Substitutions in a nanobody designed against a DUF3764 domain-containing protein

The target is a DUF3764 domain-containing protein, possibly just one domain of it: MAVTFVVNYEVKDFNIWKERFESNSENRDKAGIKATPYREIQDSNKVYVIGQAPSVEILQGMFGNPKFVELMKQAGVISEPNVVLLQNS

The starting nanobody, numbered sequentially along its chain: QVQLQESGGGLVQSGGSLRLSCAASRNAIFLYTIGWYRQAPGNQRELVASIFSDGSTKYVDSVKGRFTISRDIAENTVYLQMNSLNPEDTAVYYCKGERAGIRGDLDYWGKGTQVTVSS

The two are predicted to dock like this:
């Protein structure tokens, strides 16, 4: 069942993070994940990613992977990612 | 940050079954290693079973074959199915969430649910 997600966190340097995000687009495409990055109007280092995945299992495979925290650190993430799963209303 | 709430405890006769639930809010439960712990009167709180972020599980020897930990990501809930209960299983059962964090490990506890097994 398809699922919509919102992920938010703070980054050290948005430009570095954005480059890492864009470089991972092919891996997202292979997993069937569509994701759009946003940042807060009043704080450009607070990032929100809104997207869709084909299933919750795919999201679990990405966000539940222990290596995910390390990849986030490498992209300059400095706060704990919040992940919220949504469904159509 | 996650909030955890246990439910499903109660009184059951020896040999019976109960299913405990640990419902998560404010964050997706698969971000956490979820552990069930129990504390009998006069004892220290002890681990019973864990389900890791990747879905793998571990059990302590005293419950292997009787208890099953599982999770439903769509319901954002972890379960502990307890079968073949005996009076020694009587305790308050707690749900604990653990997460490897960006700045260090983070722990979160539920409030607990009482399980009482009569002979």
């Amino acid at each position: 069942m398809a699922v919509t997600f919102v992920v938010n966190y703070e980054v050290k340097d948005f430009n570095i993070w954005k480059e890492r995000f864009e470089s991972n687009s092919e891996n997202r495409d292979k997993a069937g994940i569509k994701a759009t990055p946003y940042r807060e109007i009043q704080d450009s280092n607070k990032v929100y990613v809104i997207g869709q995945a084909p299933s919750v299992e795919i999201l679990q495979g990405m966000f539940g992977n222990p290596k995910f925290v390390e990849l986030m650190k490498q992209a300059g993430v400095i706060s704990e990612p919040n992940v919220v799963l949504l469904q159509n209303s | 940050q996650v909030q955890l709430q246990e439910s499903g405890g109660g009184l059951v006769q020896s040999g019976g079954s109960l299913r405990l639930s640990c419902a998560a809010s404010r964050n997706a439960i698969f971000l956490y290693t979820i552990g069930w712990y129990r504390q009998a009167p006069g004892n220290q709180r002890e681990l019973v079973a864990s389900i890791f972020s990747d879905g793998s599980t571990k059990y302590v020897d005293s419950v292997k074959g009787r208890f099953t930990i599982s999770r439903d990501i769509a319901e954002n809930t972890v379960y502990l199915q307890m079968n073949s209960l005996n009076p020694e299983d009587t305790a308050v059962y707690y749900c604990k969430g653990e997460r490897a964090g960006i700045r260090g490990d983070l722990d979160y506890w539920g409030k607990g649910t009482q399980v009482t097994v009569s002979s």

All structures and outcomes here are model predictions; none comes from an experiment.

1. What happens with lysine in place of the binder's Tyr32, a CDR1 residue with no consistent target contact? The candidate scores far above the starting design and becomes the incumbent, the base for further substitutions. Lys32 rests against target Pro66 and the pose shifts: binder Ile29 meets target Leu59, Gln60 and Phe63, while binder Ala28 leaves target Val83. The gain may owe more to this reseating than to lysine's charge.

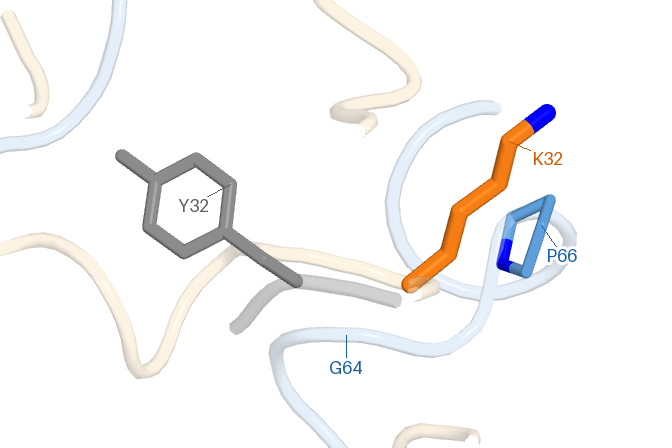
Lysine (orange) in place of Tyr32 (gray), with the old binder laid onto the new pose and target Gly64 and Pro66 in blue. Here and below, any dashes link polar atoms that lie close in one sampled model; the description keeps to bonds found in a majority of the models.

2. How does the binder fare with leucine in place of Arg26 in CDR1 and valine in place of Gly101 in CDR3? Arg26 hydrogen-bonds to the target's Val83 backbone and touches its Val84; Gly101 grazes target Val69, Lys73 and Glu80. The pair is predicted to be strongly deleterious. Leu26 lies along target residues 83 to 85 and Val101 meets target Glu80, but binder Ile102 loses its backbone hydrogen bond to Glu80. Either lost polar contact could contribute.

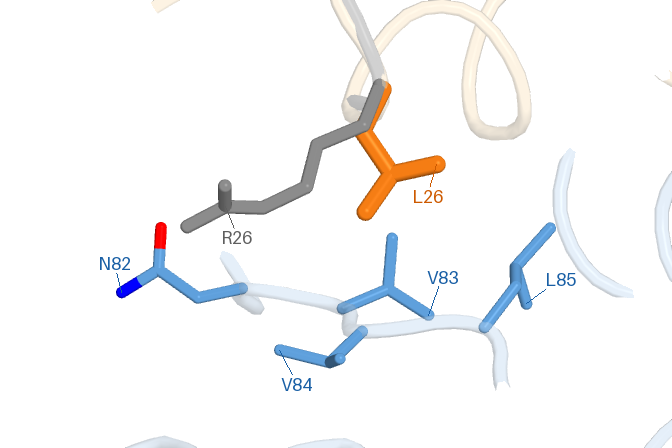
Leucine in place of Arg26, beside target Asn82, Val83, Val84 and Leu85.

3. What about alanine in place of Ser53, which sits in CDR2 against target Gln60 and Gly64? This is predicted to be neutral, and the incumbent stays. Alanine touches the same residues, suggesting that the serine hydroxyl contributes little.

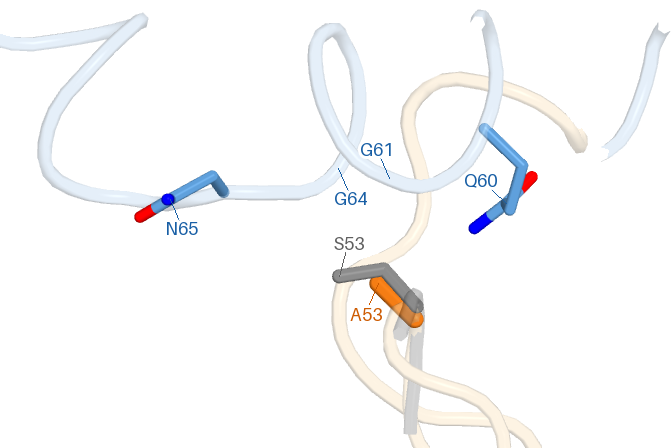
Alanine in place of Ser53, near target Gln60 and Gly64.

4. What comes of glutamate in place of Ser53 together with valine in place of Ile102? The serine touches target Gln60 and Gly64. Ile102, in CDR3, nestles against target Lys73 and the loop from Val77 to Glu80, with a backbone hydrogen bond to Glu80. The candidate scores far below the incumbent. No reliable pose emerges, so contacts cannot divide the blame between the added charge and the shortened side chain.

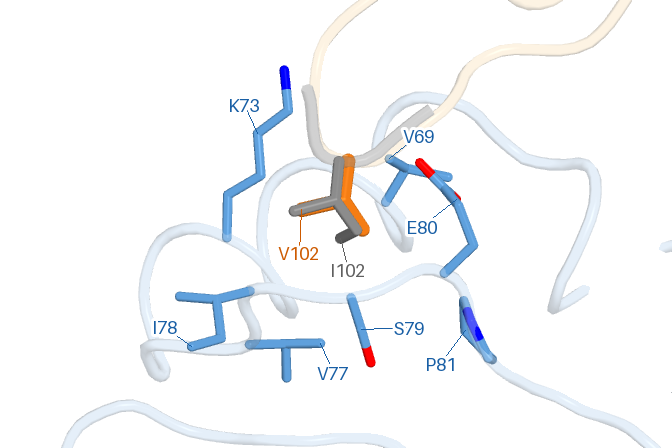
Valine in place of Ile102, with target Val69, Lys73 and Val77 through Pro81.

5. How does aspartate in place of Ser53 do on its own, next to target Gln60 and Gly64? It is predicted to be strongly deleterious, and the binder cannot be placed with confidence. Since alanine is tolerated, the likely problem is a carboxylate shedding water without a positive partner, which could apply to glutamate too.

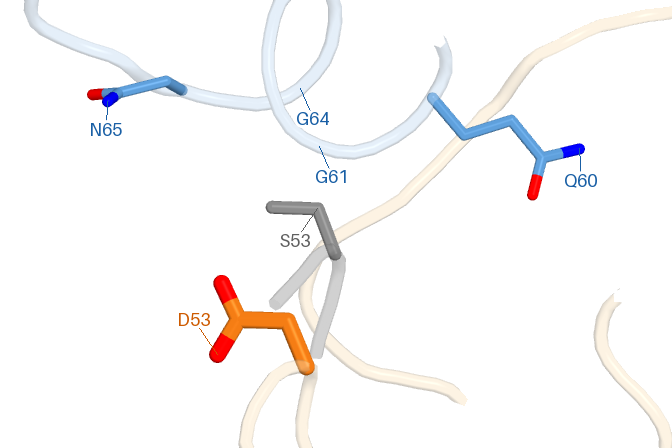
Aspartate in place of Ser53, with target Gln60, Gly61, Gly64 and Asn65.

6. What does histidine in place of Ile102 do, where isoleucine meets target Lys73 and Val77 through Glu80? The candidate scores far below the incumbent. His102 still touches target Lys73 and Ile78 and hydrogen-bonds to the Val77 backbone, but both it and binder Arg103 lack the former backbone bonds to Glu80. A polar ring seems a poor match for this largely nonpolar niche.

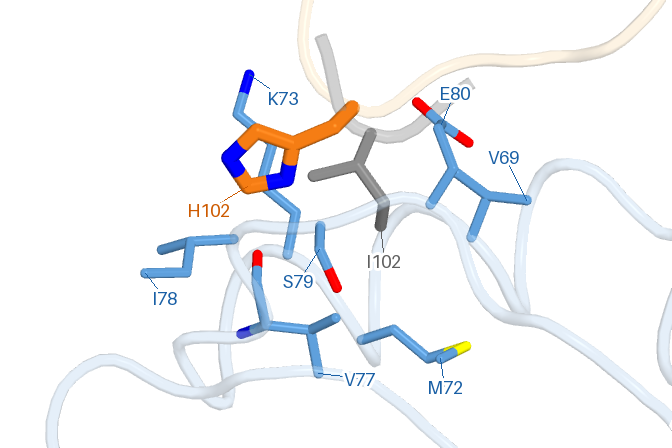
Histidine in place of Ile102, near target Lys73, Val77, Ile78 and Glu80.

7. And phenylalanine in place of Ile102, against the same target lysine and loop? It is predicted to be strongly deleterious. The ring reaches target Val69, Met72 and Pro81, yet both backbone bonds to Glu80 disappear, as does binder Arg99's bond to the Pro81 backbone. Hydrophobicity alone is apparently insufficient without a suitable shape.

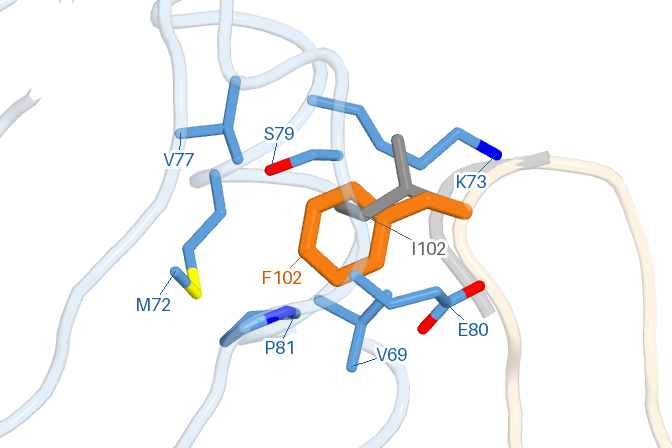
Phenylalanine in place of Ile102, near target Val69, Met72, Glu80 and Pro81.

8. Where does tryptophan in place of Ile102 land, given isoleucine's contacts with target Lys73 and the Glu80 loop? It scores far below the incumbent. Trp102 covers a broad patch and hydrogen-bonds to the target's Val77 backbone, but sacrifices the same bonds as phenylalanine. Each ring tried here probably pushes CDR3 out of register with the target loop.

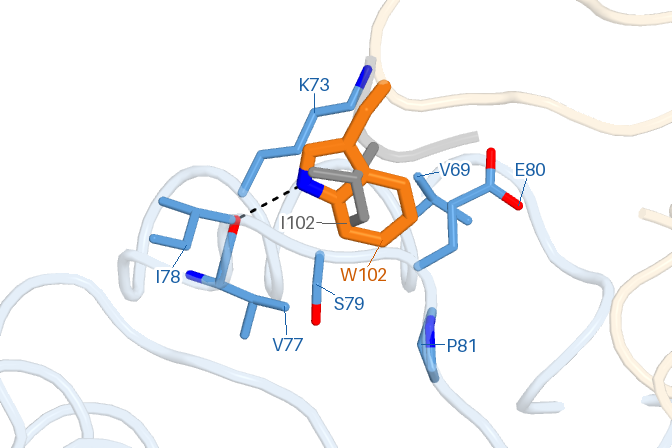
Tryptophan in place of Ile102, with target Val69, Lys73 and Val77 through Pro81.

9. What is the effect of arginine in place of Ala100, a CDR3 residue touching target Pro66 and Val69? The substitution is predicted to be deleterious. Arg100 keeps both contacts and adds a salt bridge to target Glu70, so the contacts do not explain the decline. Restraining a long, flexible side chain may cost more than the bridge returns.

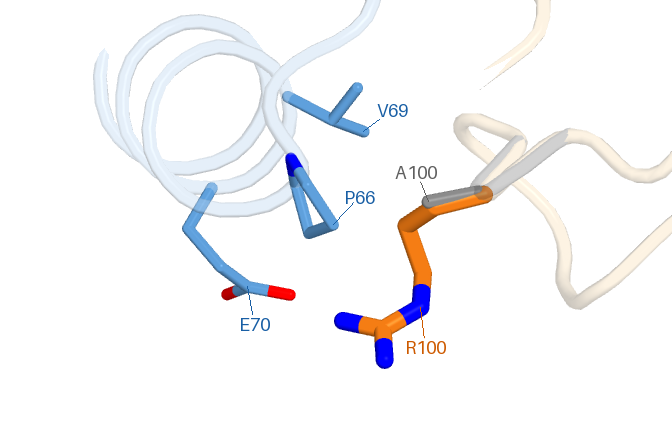
Arginine in place of Ala100, with target Pro66, Val69 and Glu70.

10. How about tryptophan in place of Ser53, the small residue against target Gln60 and Gly64? This candidate scores above the incumbent and replaces it. Trp53 spreads across target Gly61, Gly64, Asn65 and Pro66. Glycines leave the backbone exposed, plausibly offering a shelf for a flat ring. CDR1 also adjusts: Ile29 gains a backbone-to-backbone hydrogen bond with target Gly64, while binder Phe30 draws away from target Phe63 and Pro81.

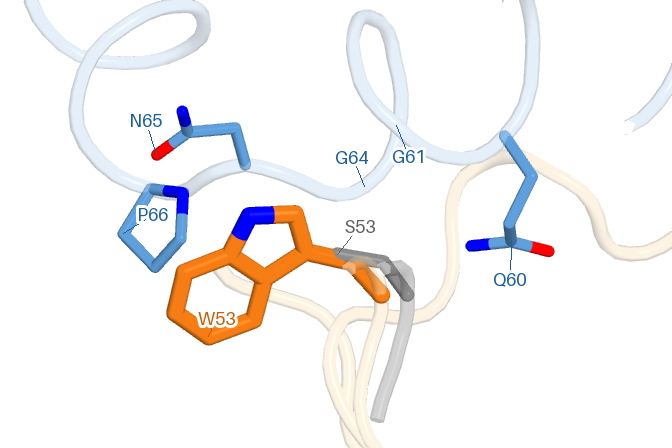
Tryptophan in place of Ser53, with target Gly61, Gly64, Asn65 and Pro66.

11. What follows from proline in place of Phe30, a CDR1 residue that now only brushes target Phe63 and Gly64? It is predicted to be strongly deleterious. There is no dependable pose to inspect, but proline restricts the backbone and removes an amide hydrogen, which could distort CDR1. Losing the aromatic ring may matter as well.

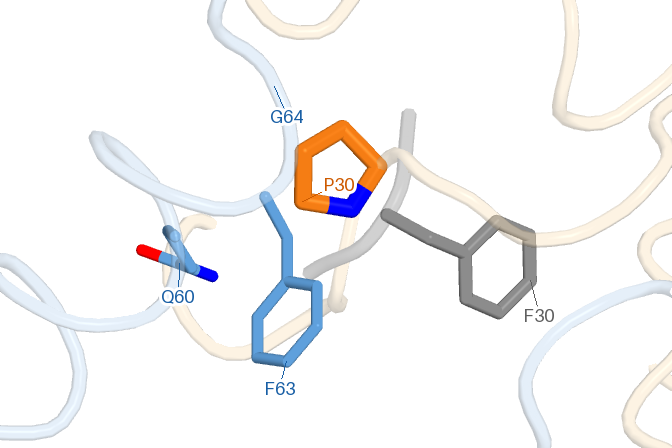
Proline in place of Phe30, with target Gln60, Phe63 and Gly64.

12. How does CDR1 respond to isoleucine in place of Ala28 and methionine in place of Ile34? Ala28 hardly reaches target Gln60, and Ile34 has no regular target contact. The pair is predicted to be beneficial, and both are carried forward. The Ile28 backbone hydrogen-bonds to Gln60, Met34 stays off the interface, and binder Phe30 settles against target Val7, Phe63 and Pro81. The loop may be better seated, though neither substitution can be credited alone.

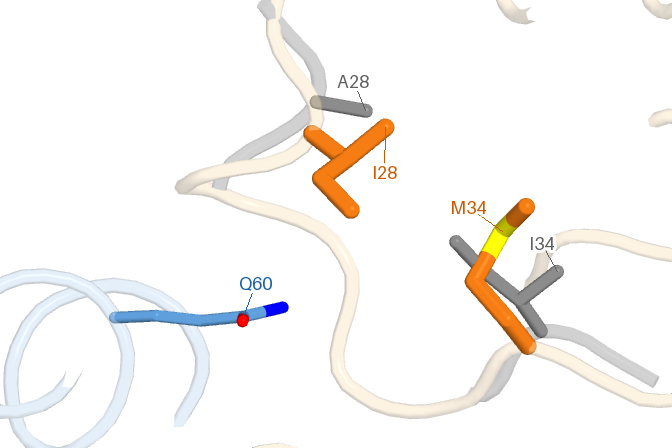
Isoleucine in place of Ala28 and methionine in place of Ile34, with target Gln60.

13. What changes with phenylalanine in place of Leu31, a CDR1 residue whose backbone hydrogen-bonds to target Gln60? The candidate scores about level with the incumbent and is not adopted. Phe31 keeps the bond, as one might expect of a contact made through the main chain.

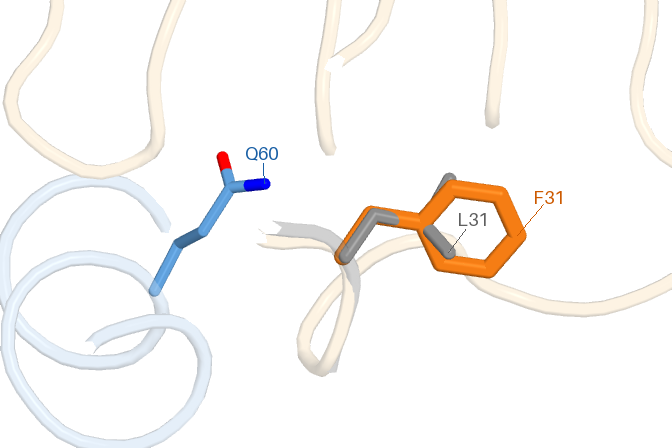
Phenylalanine in place of Leu31, beside target Gln60.

14. What of valine in place of Trp53 with glutamine in place of Ala100? The tryptophan covers target Gly61 and Gly64 through Pro66; the alanine touches target Pro66 and Val69. This pair scores far below the incumbent. Val53 reaches only target Gln60, Gly61 and Gly64, while Gln100 adds a hydrogen bond to target Glu70. Binder Ile28 and framework Arg71 lose their bonds to Gln60. Reduced coverage is a plausible cause, but the two effects are not separated.

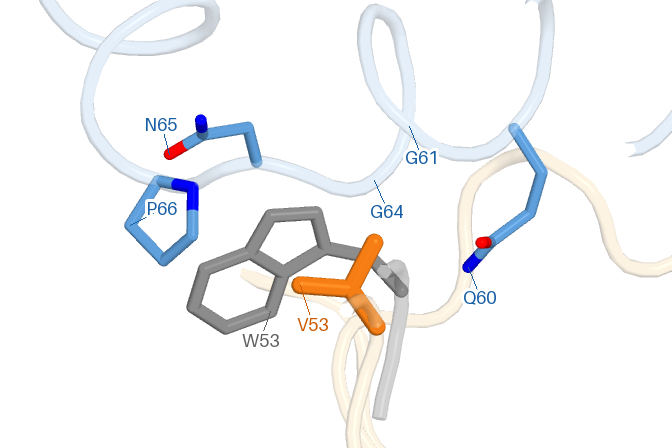
Valine in place of Trp53, with target Gln60, Gly61 and Gly64 through Pro66.

15. How does histidine in place of Leu31 fare, where leucine offers a backbone bond to target Gln60? It is predicted to be strongly deleterious. His31 keeps that bond and binder Ile29 gains one, but binder Ile28 and Arg71 lose theirs, and Phe30 leaves target Val7. As phenylalanine is tolerated, this position may need a nonpolar side chain to organize the loop.

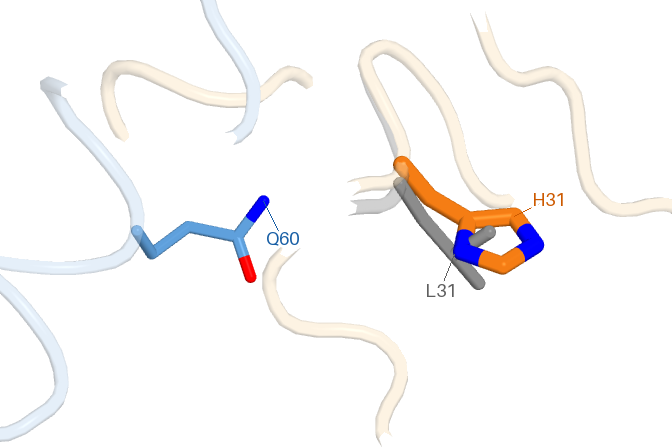
Histidine in place of Leu31, beside target Gln60.

16. What results from phenylalanine in place of Leu31 plus serine in place of Arg103 in CDR3? Their backbones bond to target Gln60 and Glu80 respectively, and the arginine side chain bonds to the target's Ile78 backbone. The combination is predicted to be neutral, leaving the incumbent unchanged. The Ile78 bond goes, as does binder Ile29's contact with target Leu85, but both main-chain bonds survive and may matter more.

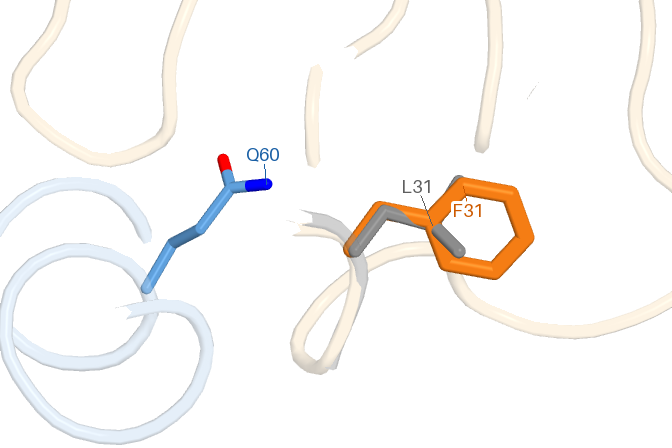
Phenylalanine in place of Leu31 in the paired candidate, with target Gln60.

17. What happens with tryptophan in place of Phe30 and valine in place of Lys32? Phe30 sits among target Val7, Phe63, Pro81 and Val83, and Lys32 leans on target Pro66. The candidate scores far below the incumbent and yields no trustworthy pose. Tryptophan could overfill the patch, valine could undo the seating that came with lysine, or both.

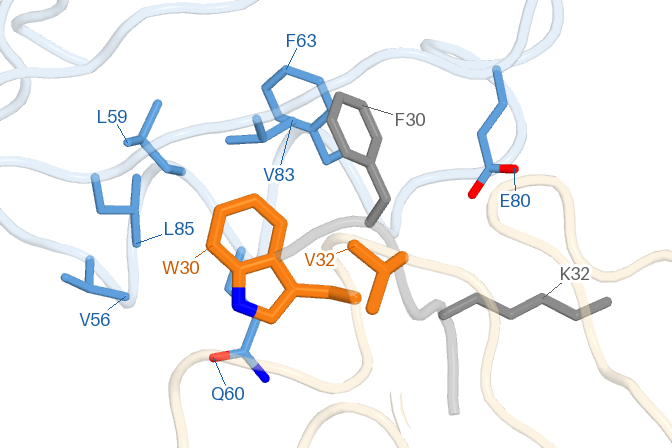
Tryptophan in place of Phe30 and valine in place of Lys32, with target residues including Leu59, Phe63 and Val83.

The best design is candidate 12, which scores far above the start and has a confidently predicted interface. It carries Ile28, Lys32, Met34 and Trp53: QVQLQESGGGLVQSGGSLRLSCAASRNIIFLKTMGWYRQAPGNQRELVASIFWDGSTKYVDSVKGRFTISRDIAENTVYLQMNSLNPEDTAVYYCKGERAGIRGDLDYWGKGTQVTVSS

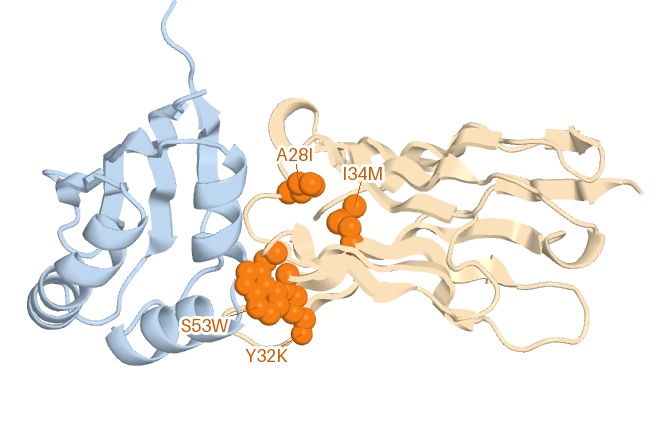
The final complex, with the target pale blue, the binder pale orange and side chains that differ from the start as orange spheres.

Against this target, the predictions favor a hydrophobic CDR1 anchored by hydrogen bonds. Binder Ile29 and Phe30 cover the patch around target Phe63, while the backbones of binder Ile28 and Leu31 join Arg71 in bonding to target Gln60. Binder Arg26 and Asn27 bond to the target strand at Asn82 and Val83. Lysine is strongly favored over tyrosine at binder position 32, and position 31 accepts leucine or phenylalanine. Ile28 and Met34 are supported only as a pair.

In CDR2, the predictions favor a broad aromatic side chain at position 53, lying over the target's glycines. In CDR3, they favor a small residue at 100 and isoleucine at 102, with the backbones of 102 and 103 bonded to target Glu80; the side chain at 103 appears less important.

The predictions disfavor negative charge at binder position 53, rings at 102, arginine at 100, proline at 30 and histidine at 31. Extra side-chain contacts appear to be a poor trade when they cost the backbone hydrogen bonds to target Glu80.